# Editing a nanobody against a Neisseria adhesin

Target, a Neisseria adhesin or one domain of it: MIAACATHIPASGFYADESYAKRSEGYDWVGIDIAQIDREHYRVTVNSRSDTNRPTCSGNFTARVVGRDTLQVDSEQGPFQLVFGKDSLTIDSEEDDRILYYFCRGGASLIGEYHKFR

Starting nanobody: QVQLVESGGGLVRTGGSLRLSCAASGSTDDILFYKWYRQAPGLQREWIATIRVKGGTYYASSVEGRFTGSRENEETVYLYLNNLEPEDTAVYYCEVFLLSSREEYWGQGTQVTVSS

The two are predicted to dock like this:
């Protein structure tokens, strides 16, 4: 039963912050779509509320697998990581998490935990 | 407001080296990063390096191992161009990005010409 814990990165999924569950009430939310491209690469898409002209956060990245539970995005602004748990992922950057504000408006950032919805 | 001035471009032979400088002046206290780009005639502008004020330096694969970016201080960065080839001929631009204001500023560029 050892191999069952070898990887925590599903082939596809949608993860979102706590506000997503209340999106019909007008709360701003951020969602992360992942889709595997090949054995070592994923498409990572940042979505947010789309009923305004100014999404809170946005982004479309190619990430690479760097561990059994970790994707790394090597953006032009510097690297950041998606670390997967059982039903969650966490976004942070070890060097300088200020880059995670670059992709967002209004003081928001990509930093934090996202829970699986599909 | 920020003004950027690039300098250090010139004419060199294949295999030569240059040091480019980018100096920022004005309201520079919230700089997140500097980027270097280049644009050859008839081509799209190409990102080549990012120097974060707090953090590392990152390179496009086309120049990794030959070009080195560094930061002297928060207002001055360099790009060392080594083992230059004719395809490195371009105008080299520096960009700075300020996080709080979300403003970006560009220099006017410095010409690098590599002769065979």
């Amino acid at each position: 039963m050892i191999a069952a814990c070898a990887t925590h990165i599903p082939a596809s999924g949608f993860y979102a912050d706590e506000s997503y569950a209340k999106r019909s009430e007008g709360y701003d939310w951020v969602g992360i779509d992942i889709a595997q491209i090949d054995r070592e690469h994923y498409r990572v898409t940042v979505n947010s509320r789309s009923d305004t002209n100014r999404p809170t956060c946005s982004g479309n990245f190619t990430a690479r697998v760097v561990g059994r539970d970790t994707l790394q995005v090597d953006s032009e602004q510097g690297p950041f990581q998606l670390v997967f748990g059982k039903d969650s992922l966490t976004i942070d950057s070890e060097e300088d998490d200020r880059i995670l504000y670059y992709f967002c408006r209004g003081g928001a950032s990509l930093i934090g935990e996202y829970h699986k919805f599909r | 407001q920020v003004q950027l001035v690039e300098s250090g471009g010139g004419l060199v032979r294949t295999g030569g080296s240059l040091r480019l400088s980018c100096a920022a002046s004005g309201s520079t206290d919230d700089i997140l990063f500097y980027k270097w780009y280049r644009q050859a005639p008839g081509l799209q502008r190409e990102w080549i390096a990012t120097i974060r004020v707090k953090g590392g330096t990152y390179y496009a694969s086309s120049v990794e191992g030959r070009f080195t970016g560094s930061r002297e201080n928060e207002e001055t960065v360099y790009l060392y161009l080594n083992n230059l080839e004719p395809e490195d001929t371009a105008v080299y631009y520096c960009e700075v990005f300020l996080l709080s204001s979300r403003e970006e500023y560009w220099g006017q560029g410095t010409q690098v010409t590599v002769s065979s």

Residues are numbered sequentially along each chain, not by an antibody scheme.

The target site combined a polar stretch from E76 to P79, the acidic loop residues E95 and D96, a helical surface bearing R98, I99, Y101 and Y102, and a loop containing G106 and G107. The nanobody faced the acidic loop with CDR2 and the tyrosines mainly with CDR3, while CDR1 spanned the polar stretch and the helical surface.

All structures and outcomes here were computed, and none was checked by experiment. Each mutant was made from, and compared with, the best design so far, called the template.

## K54R/F97W

Binder K54 in CDR2 grazed target D96 and R98, and F97 in CDR3 rested on target Y102. Predicted affinity rose, and both edits entered the template.

R54 lay against target D96, though near the like charge of R98. W97 reached both target Y101 and Y102, and binder R102 now also leaned on Y101. The broader indole ring plausibly covered the tyrosines better, but neither edit was tested alone.

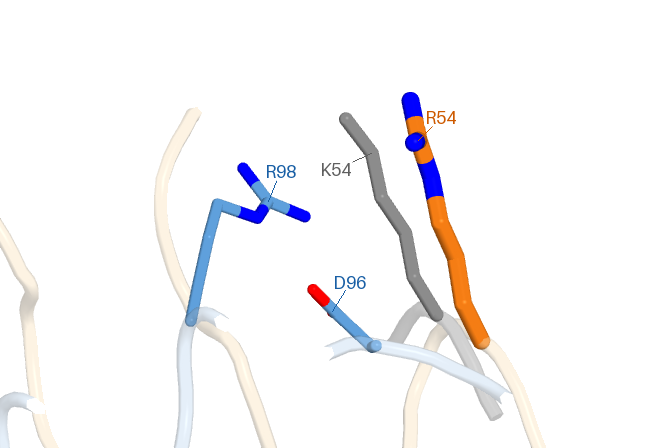
K54R beside target D96 and R98, with the old side chain gray, the new one orange and target residues blue. Dashes in these pictures mark polar contacts in a single prediction; the description keeps to bonds found in a majority of the models.

## W97A/R102Y

Binder W97 covered the target tyrosines, while R102 hydrogen-bonded to the backbone of target Y101, C104 and A108. This mutant came out far behind in the prediction, with no reliable pose. Alanine would leave the tyrosines largely uncovered, a likely cost that cannot be separated from the effect of R102Y.

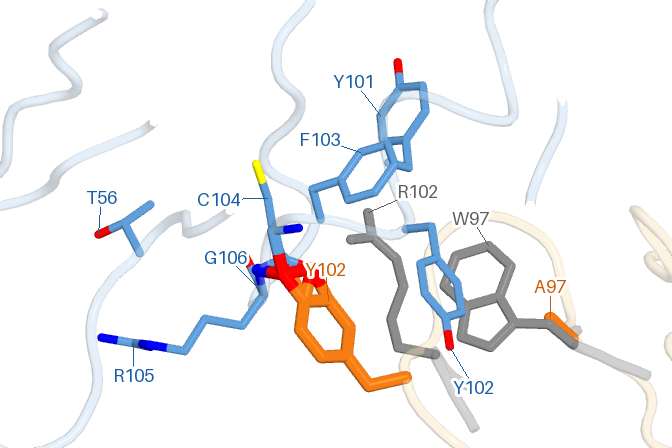
W97A/R102Y with target residues including Y101, Y102 and C104.

## G55N/R102V

Binder G55 in CDR2 brushed target E95, and R102 held the target backbone around C104. Predicted affinity fell sharply. The nanobody could not be placed with confidence. Valine offers little reach and asparagine might strain a glycine turn, so either could have contributed.

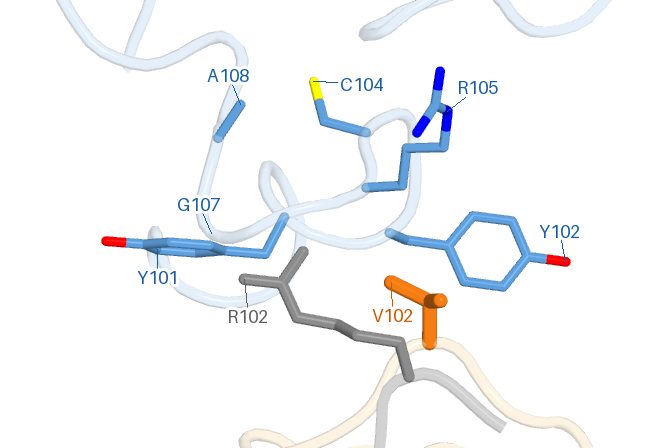
R102V overlaid on the template pose, near target Y101, C104 and A108.

## Y58Q/L99H

Binder Y58 in CDR2 lay over target G78 and P79 and hydrogen-bonded to target E95; L99 in CDR3 met target R98 and Y101. The pair was predicted to be severely damaging. No dependable complex emerged, perhaps because more polar side chains replaced two useful packing surfaces.

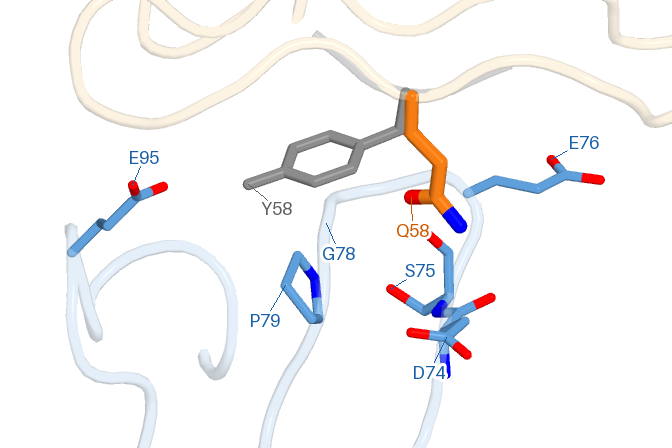
Y58Q overlaid on the template pose, near target G78, P79 and E95.

## Y58R/R102F

Binder Y58 covered target G78 and P79, and R102 leaned on target Y101 while bonding to nearby backbone. The prediction put this mutant far behind and left its pose unresolved. Glycine and proline offer a good seat for a flat ring, which a flexible arginine at position 58 may have filled poorly.

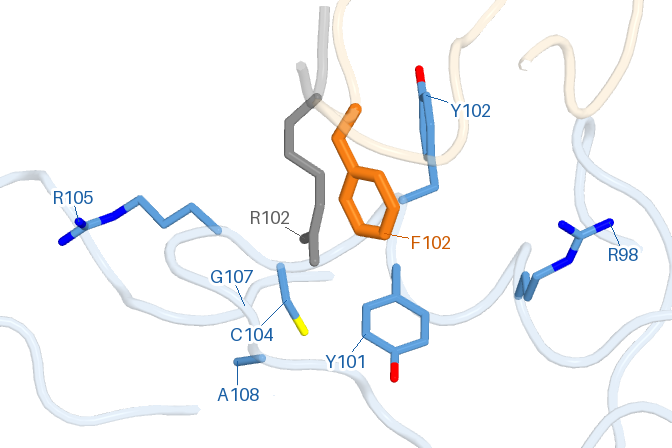
R102F overlaid on the template pose, near target Y101, R105 and G107.

## R52H/Y58R/L99Y

Binder R52 in CDR2 formed a salt bridge with target E95 and touched D96 and I99. Y58 sat on target G78 and P79, and L99 on target R98 and Y101. Predicted affinity dropped steeply. With no trustworthy pose, the loss could not be traced to any one edit.

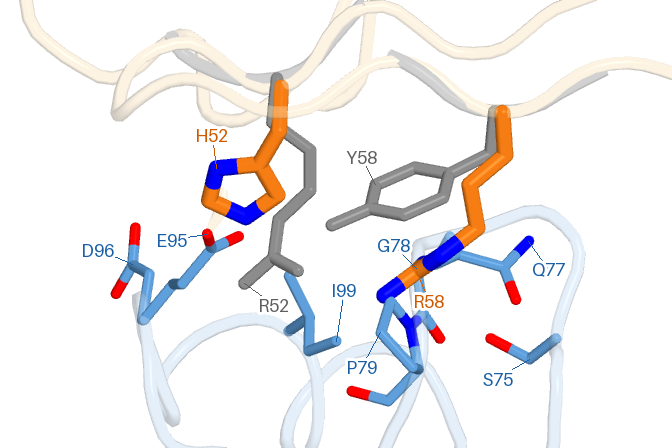
R52H/Y58R overlaid on the template pose, near target P79, E95 and D96.

## F33I/G56D

Binder F33 in CDR1 touched target Q77 and Y102, and the backbone of G56 in CDR2 hydrogen-bonded to target E95. These edits were predicted to be highly damaging, and no clear binding mode remained. Aspartate may have repelled target E95, while isoleucine lacks the flat face of phenylalanine.

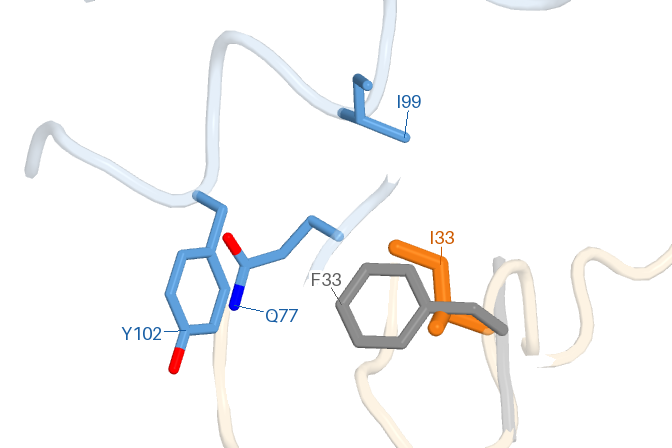
F33I overlaid on the template pose, near target Q77, I99 and Y102.

## K35D/Y58E/L99P

Binder K35 in CDR1 paired with the charge of target E76, while Y58 met target G78, P79 and E95, and L99 the helical surface. The mutant finished far behind in the prediction, without a settled pose. Placing acids beside target acids probably caused repulsion, and proline may also have distorted CDR3.

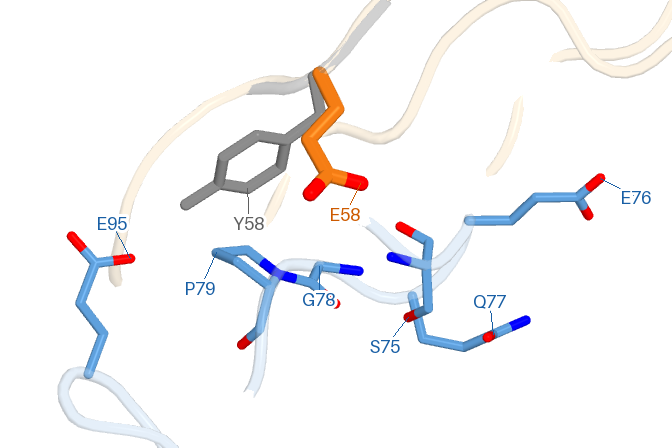
Y58E overlaid on the template pose, near target E76, P79 and E95.

## K35N/R102I

Binder K35 supplied the salt bridge to target E76, and R102 the bonds to target Y101, C104 and A108. A large fall in predicted affinity followed. The pose was uncertain, but neutral asparagine cannot form a salt bridge, which may explain part of the loss.

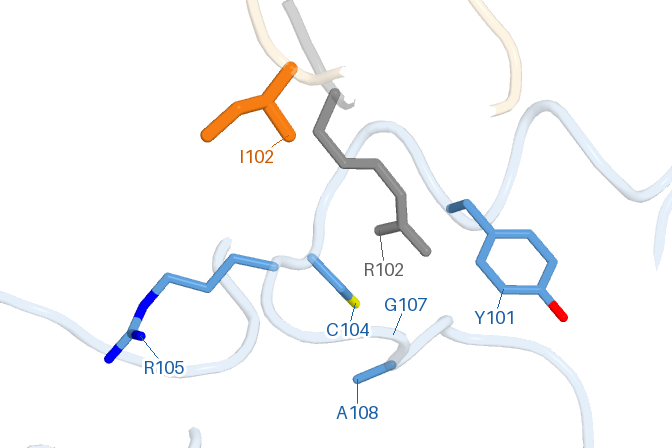
R102I overlaid on the template pose, near target Y101, C104 and G107.

## E95M/R102F

The binder's own E95, in CDR3, had no stable target contact; R102 touched target Y101 and the neighbouring backbone. This pair was predicted to be advantageous and was carried forward.

F102 settled against target Y101 and G107, and M95 lightly touched target Y102. Binder K35 gained a hydrogen bond to target Q77. The arginine's backbone bonds were therefore dispensable here, possibly because nonpolar side chains suited the tyrosine surface. R102F had earlier fared badly alongside Y58R, suggesting that Y58R did that harm or that F102 needed M95.

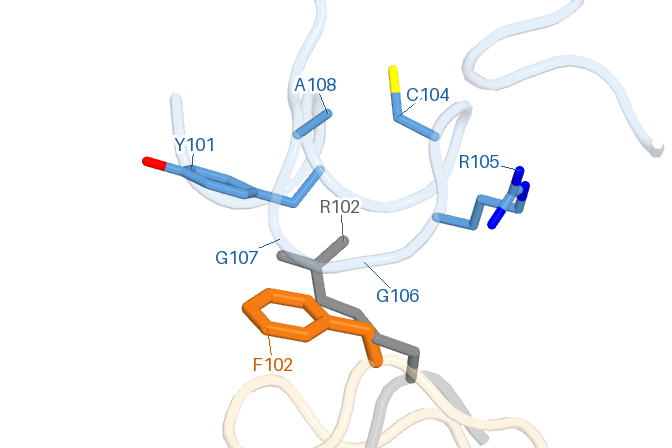
R102F with target Y101, G106 and G107.

## T57P/E104S

Binder T57 in CDR2 made no lasting contact, whereas E104 in CDR3 pressed against target Y102 and hydrogen-bonded to it. Predicted affinity fell a long way.

P57 did not engage the target, S104 only skimmed Y102, and binder R52 lost a salt bridge to target D96. Those weakened polar contacts may have mattered in this setting.

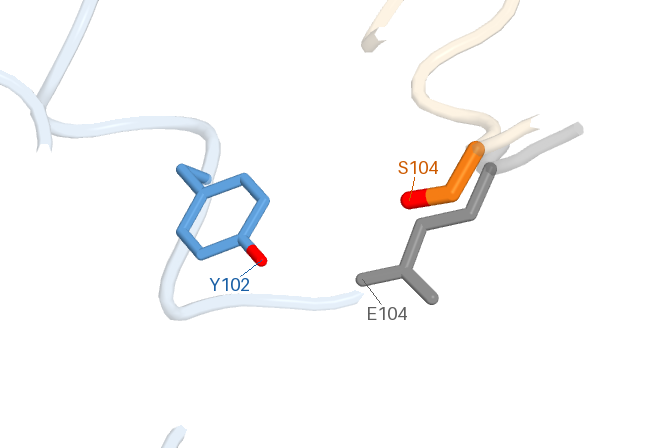
E104S beside target Y102.

## Y34T/R52G/T57P

Binder R52 formed salt bridges with target E95 and D96, while Y34 in CDR1 and T57 had no regular target partners. The combination was predicted to be strongly damaging.

None of the new residues held the target. Binder R54 picked up a salt bridge to target D96, apparently too little compensation, and K35 lost its bond to target Q77.

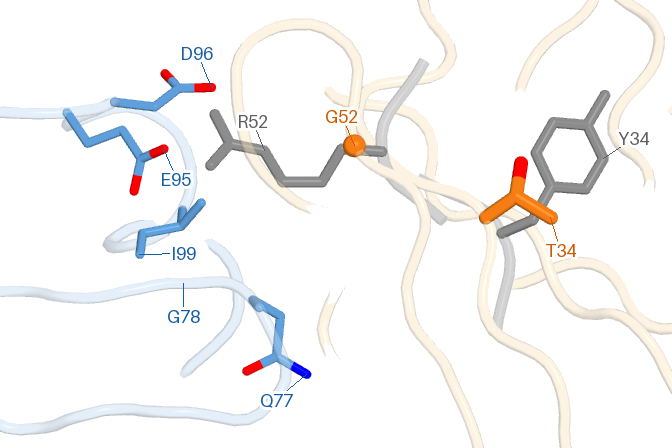
Y34T/R52G with target Q77, E95 and D96.

## R52G/E104S

Binder R52 engaged the target's acidic loop, and E104 bonded to target Y102. In the prediction, this mutant trailed the template badly.

Both positions lost contact. Binder R54 leaned on target D96, but the hydrogen bonds from binder K35 to target Q77 and from binder Y58 to target E95 disappeared, suggesting a wider loosening.

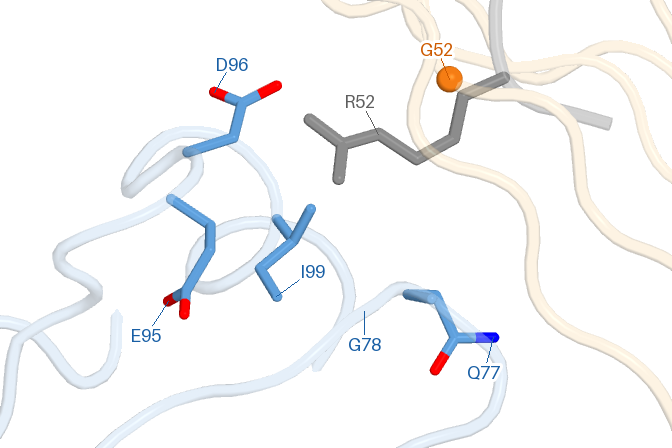
R52G with target E95, D96 and I99.

## R52G/T57P

Binder R52 bridged target E95 and D96, while T57 had no steady partner. Again predicted affinity fell heavily.

Neither new residue engaged the target. Binder R54 paired with target D96 and K35 lost its bond to target Q77, just as when Y34T was included, so Y34T was not needed for that loss.

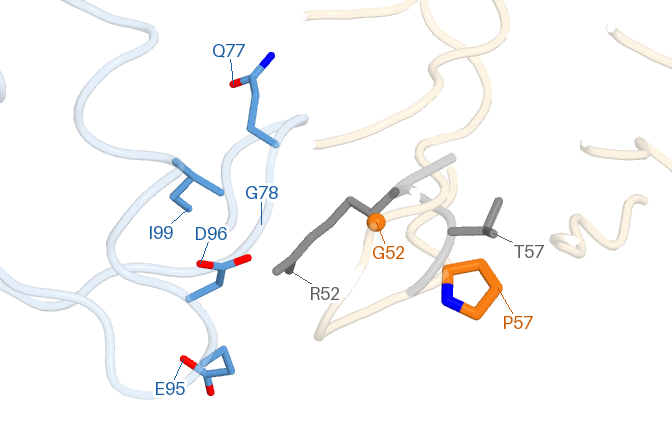
R52G/T57P with target Q77, E95 and D96.

## R52G/T57P/E104S

Binder R52 held target E95 and D96, T57 had no consistent contact, and E104 held target Y102. This mutant came out ahead in the prediction and became the template.

G52 and P57 made no stable contacts, and S104 only grazed target Y102. Binder R54 now rested on target D96 and bonded to it through its own backbone, while K35 kept its bond to target Q77. Glycine and proline may have reshaped CDR2, but the contacts do not explain why all three edits were advantageous when every pair was so damaging. Their predicted effects were not additive.

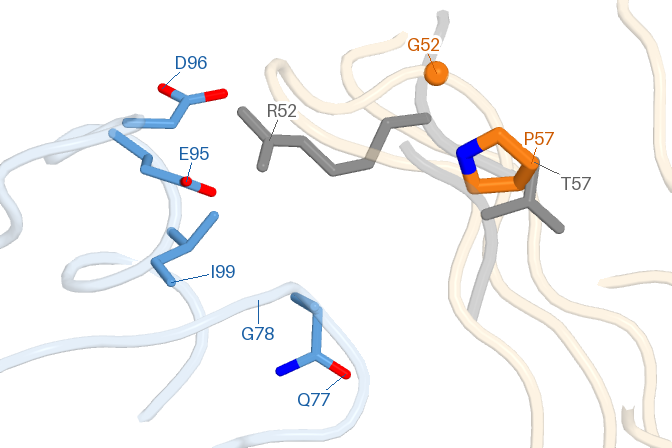
R52G/T57P with target E95, D96 and I99.

## V53I/M95E

In this template, binder V53 in CDR2 sat against target Q77, and M95 against target Y102. Predicted affinity declined sharply.

I53 left target Q77 and only brushed R98, and the restored binder E95 made no steady contact. The bonds from binder K35 to target Q77 and from R54 to target D96 vanished. Glutamate probably suited the tyrosine surface less than methionine, although the bulkier isoleucine could also have displaced CDR2.

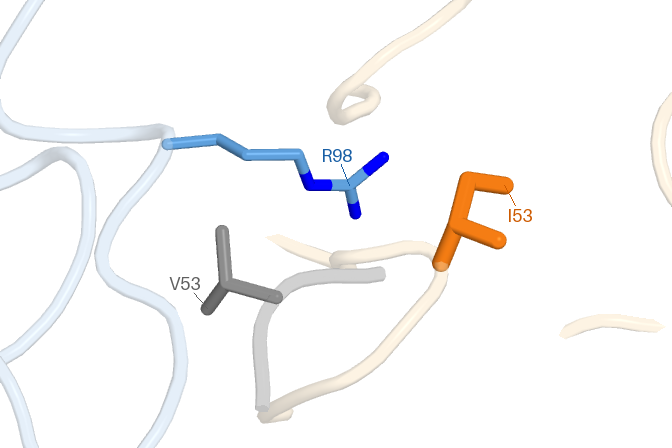
V53I near target R98, with the template overlaid on the mutant's pose.

## L32W/F33L

Binder L32 in CDR1 lay along target R98, and F33 touched target Q77 and Y102. The edits were predicted to be very damaging, leaving no credible pose. Tryptophan may have been too bulky, and leucine may have replaced the ring poorly.

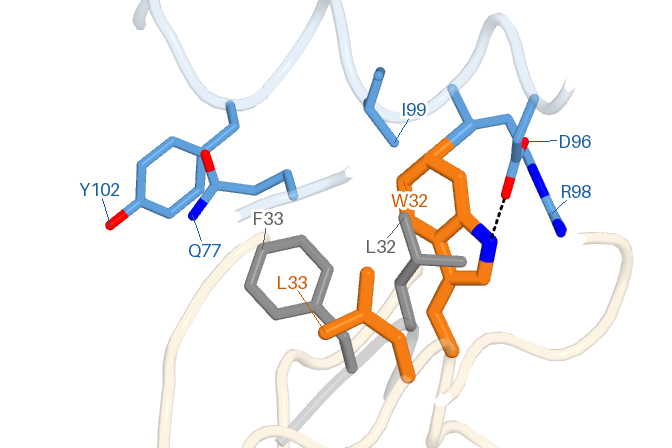
L32W/F33L with target Q77, R98 and Y102.

## K35D/V53K/Y58M

Binder K35, V53 and Y58 all touched target Q77, with K35 also pairing with target E76 and Y58 covering G78 and P79. The prediction placed this mutant far behind. Its pose was indeterminate, though repulsion between D35 and target E76 was a plausible contributor.

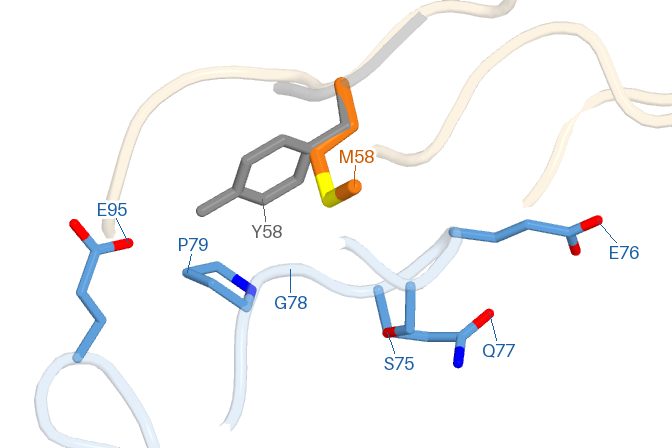
Y58M overlaid on the template pose, near target Q77, G78 and P79.

## K35R/T50H

Binder K35 bonded to target E76 and Q77, while T50 in CDR2 hydrogen-bonded to the E76 backbone and touched Q77. Predicted affinity fell greatly, and no convincing complex formed. Keeping the positive charge was not enough, perhaps because two larger side chains crowded the same stretch.

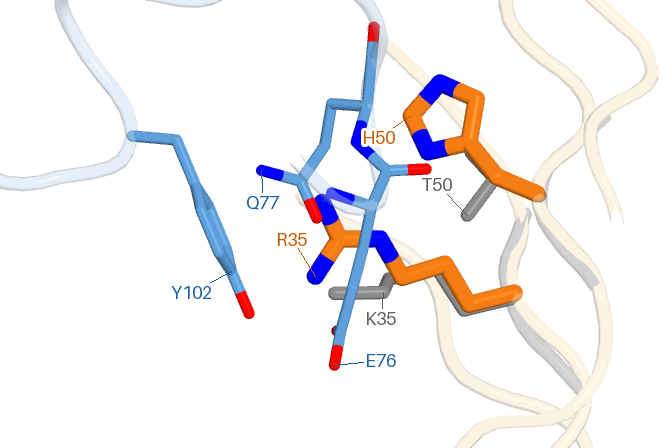
K35R/T50H overlaid on the template pose, near target E76, Q77 and Y102.

## R52G/K54R/T57P/E95M/F97W/R102F/E104S combined

The best design carried these seven edits and came out far ahead of the starting nanobody in the prediction, with a confidently modelled interface.

Final sequence: QVQLVESGGGLVRTGGSLRLSCAASGSTDDILFYKWYRQAPGLQREWIATIGVRGGPYYASSVEGRFTGSRENEETVYLYLNNLEPEDTAVYYCMVWLLSSFESYWGQGTQVTVSS

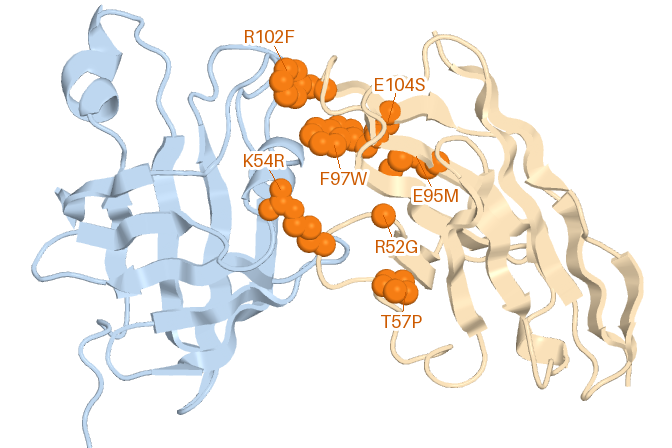
The final complex, with the target pale blue, the binder pale orange and side chains that differ from the start as orange spheres.

## What this target wants from a binder

The predictions favor aromatic and nonpolar side chains around target Y101 and Y102, supplied by binder F33, M95, W97, L99 and F102, with L32 against target R98. Along target E76 to P79, they favor keeping the binder's lysine at 35 for its salt bridge, compact residues at 50 and 53, and rings at 47 and 58. At target D96, packing and a backbone bond from binder R54 can stand in for the R52 salt bridges, but R52G was favored only together with both T57P and E104S.

The predictions argue against acids facing target E76 or E95, removing the rings at binder 33, 58 or 97, and crowding target Q77. Because every mutant combined edits, these preferences are inferences from combinations, and each may depend on its neighbours.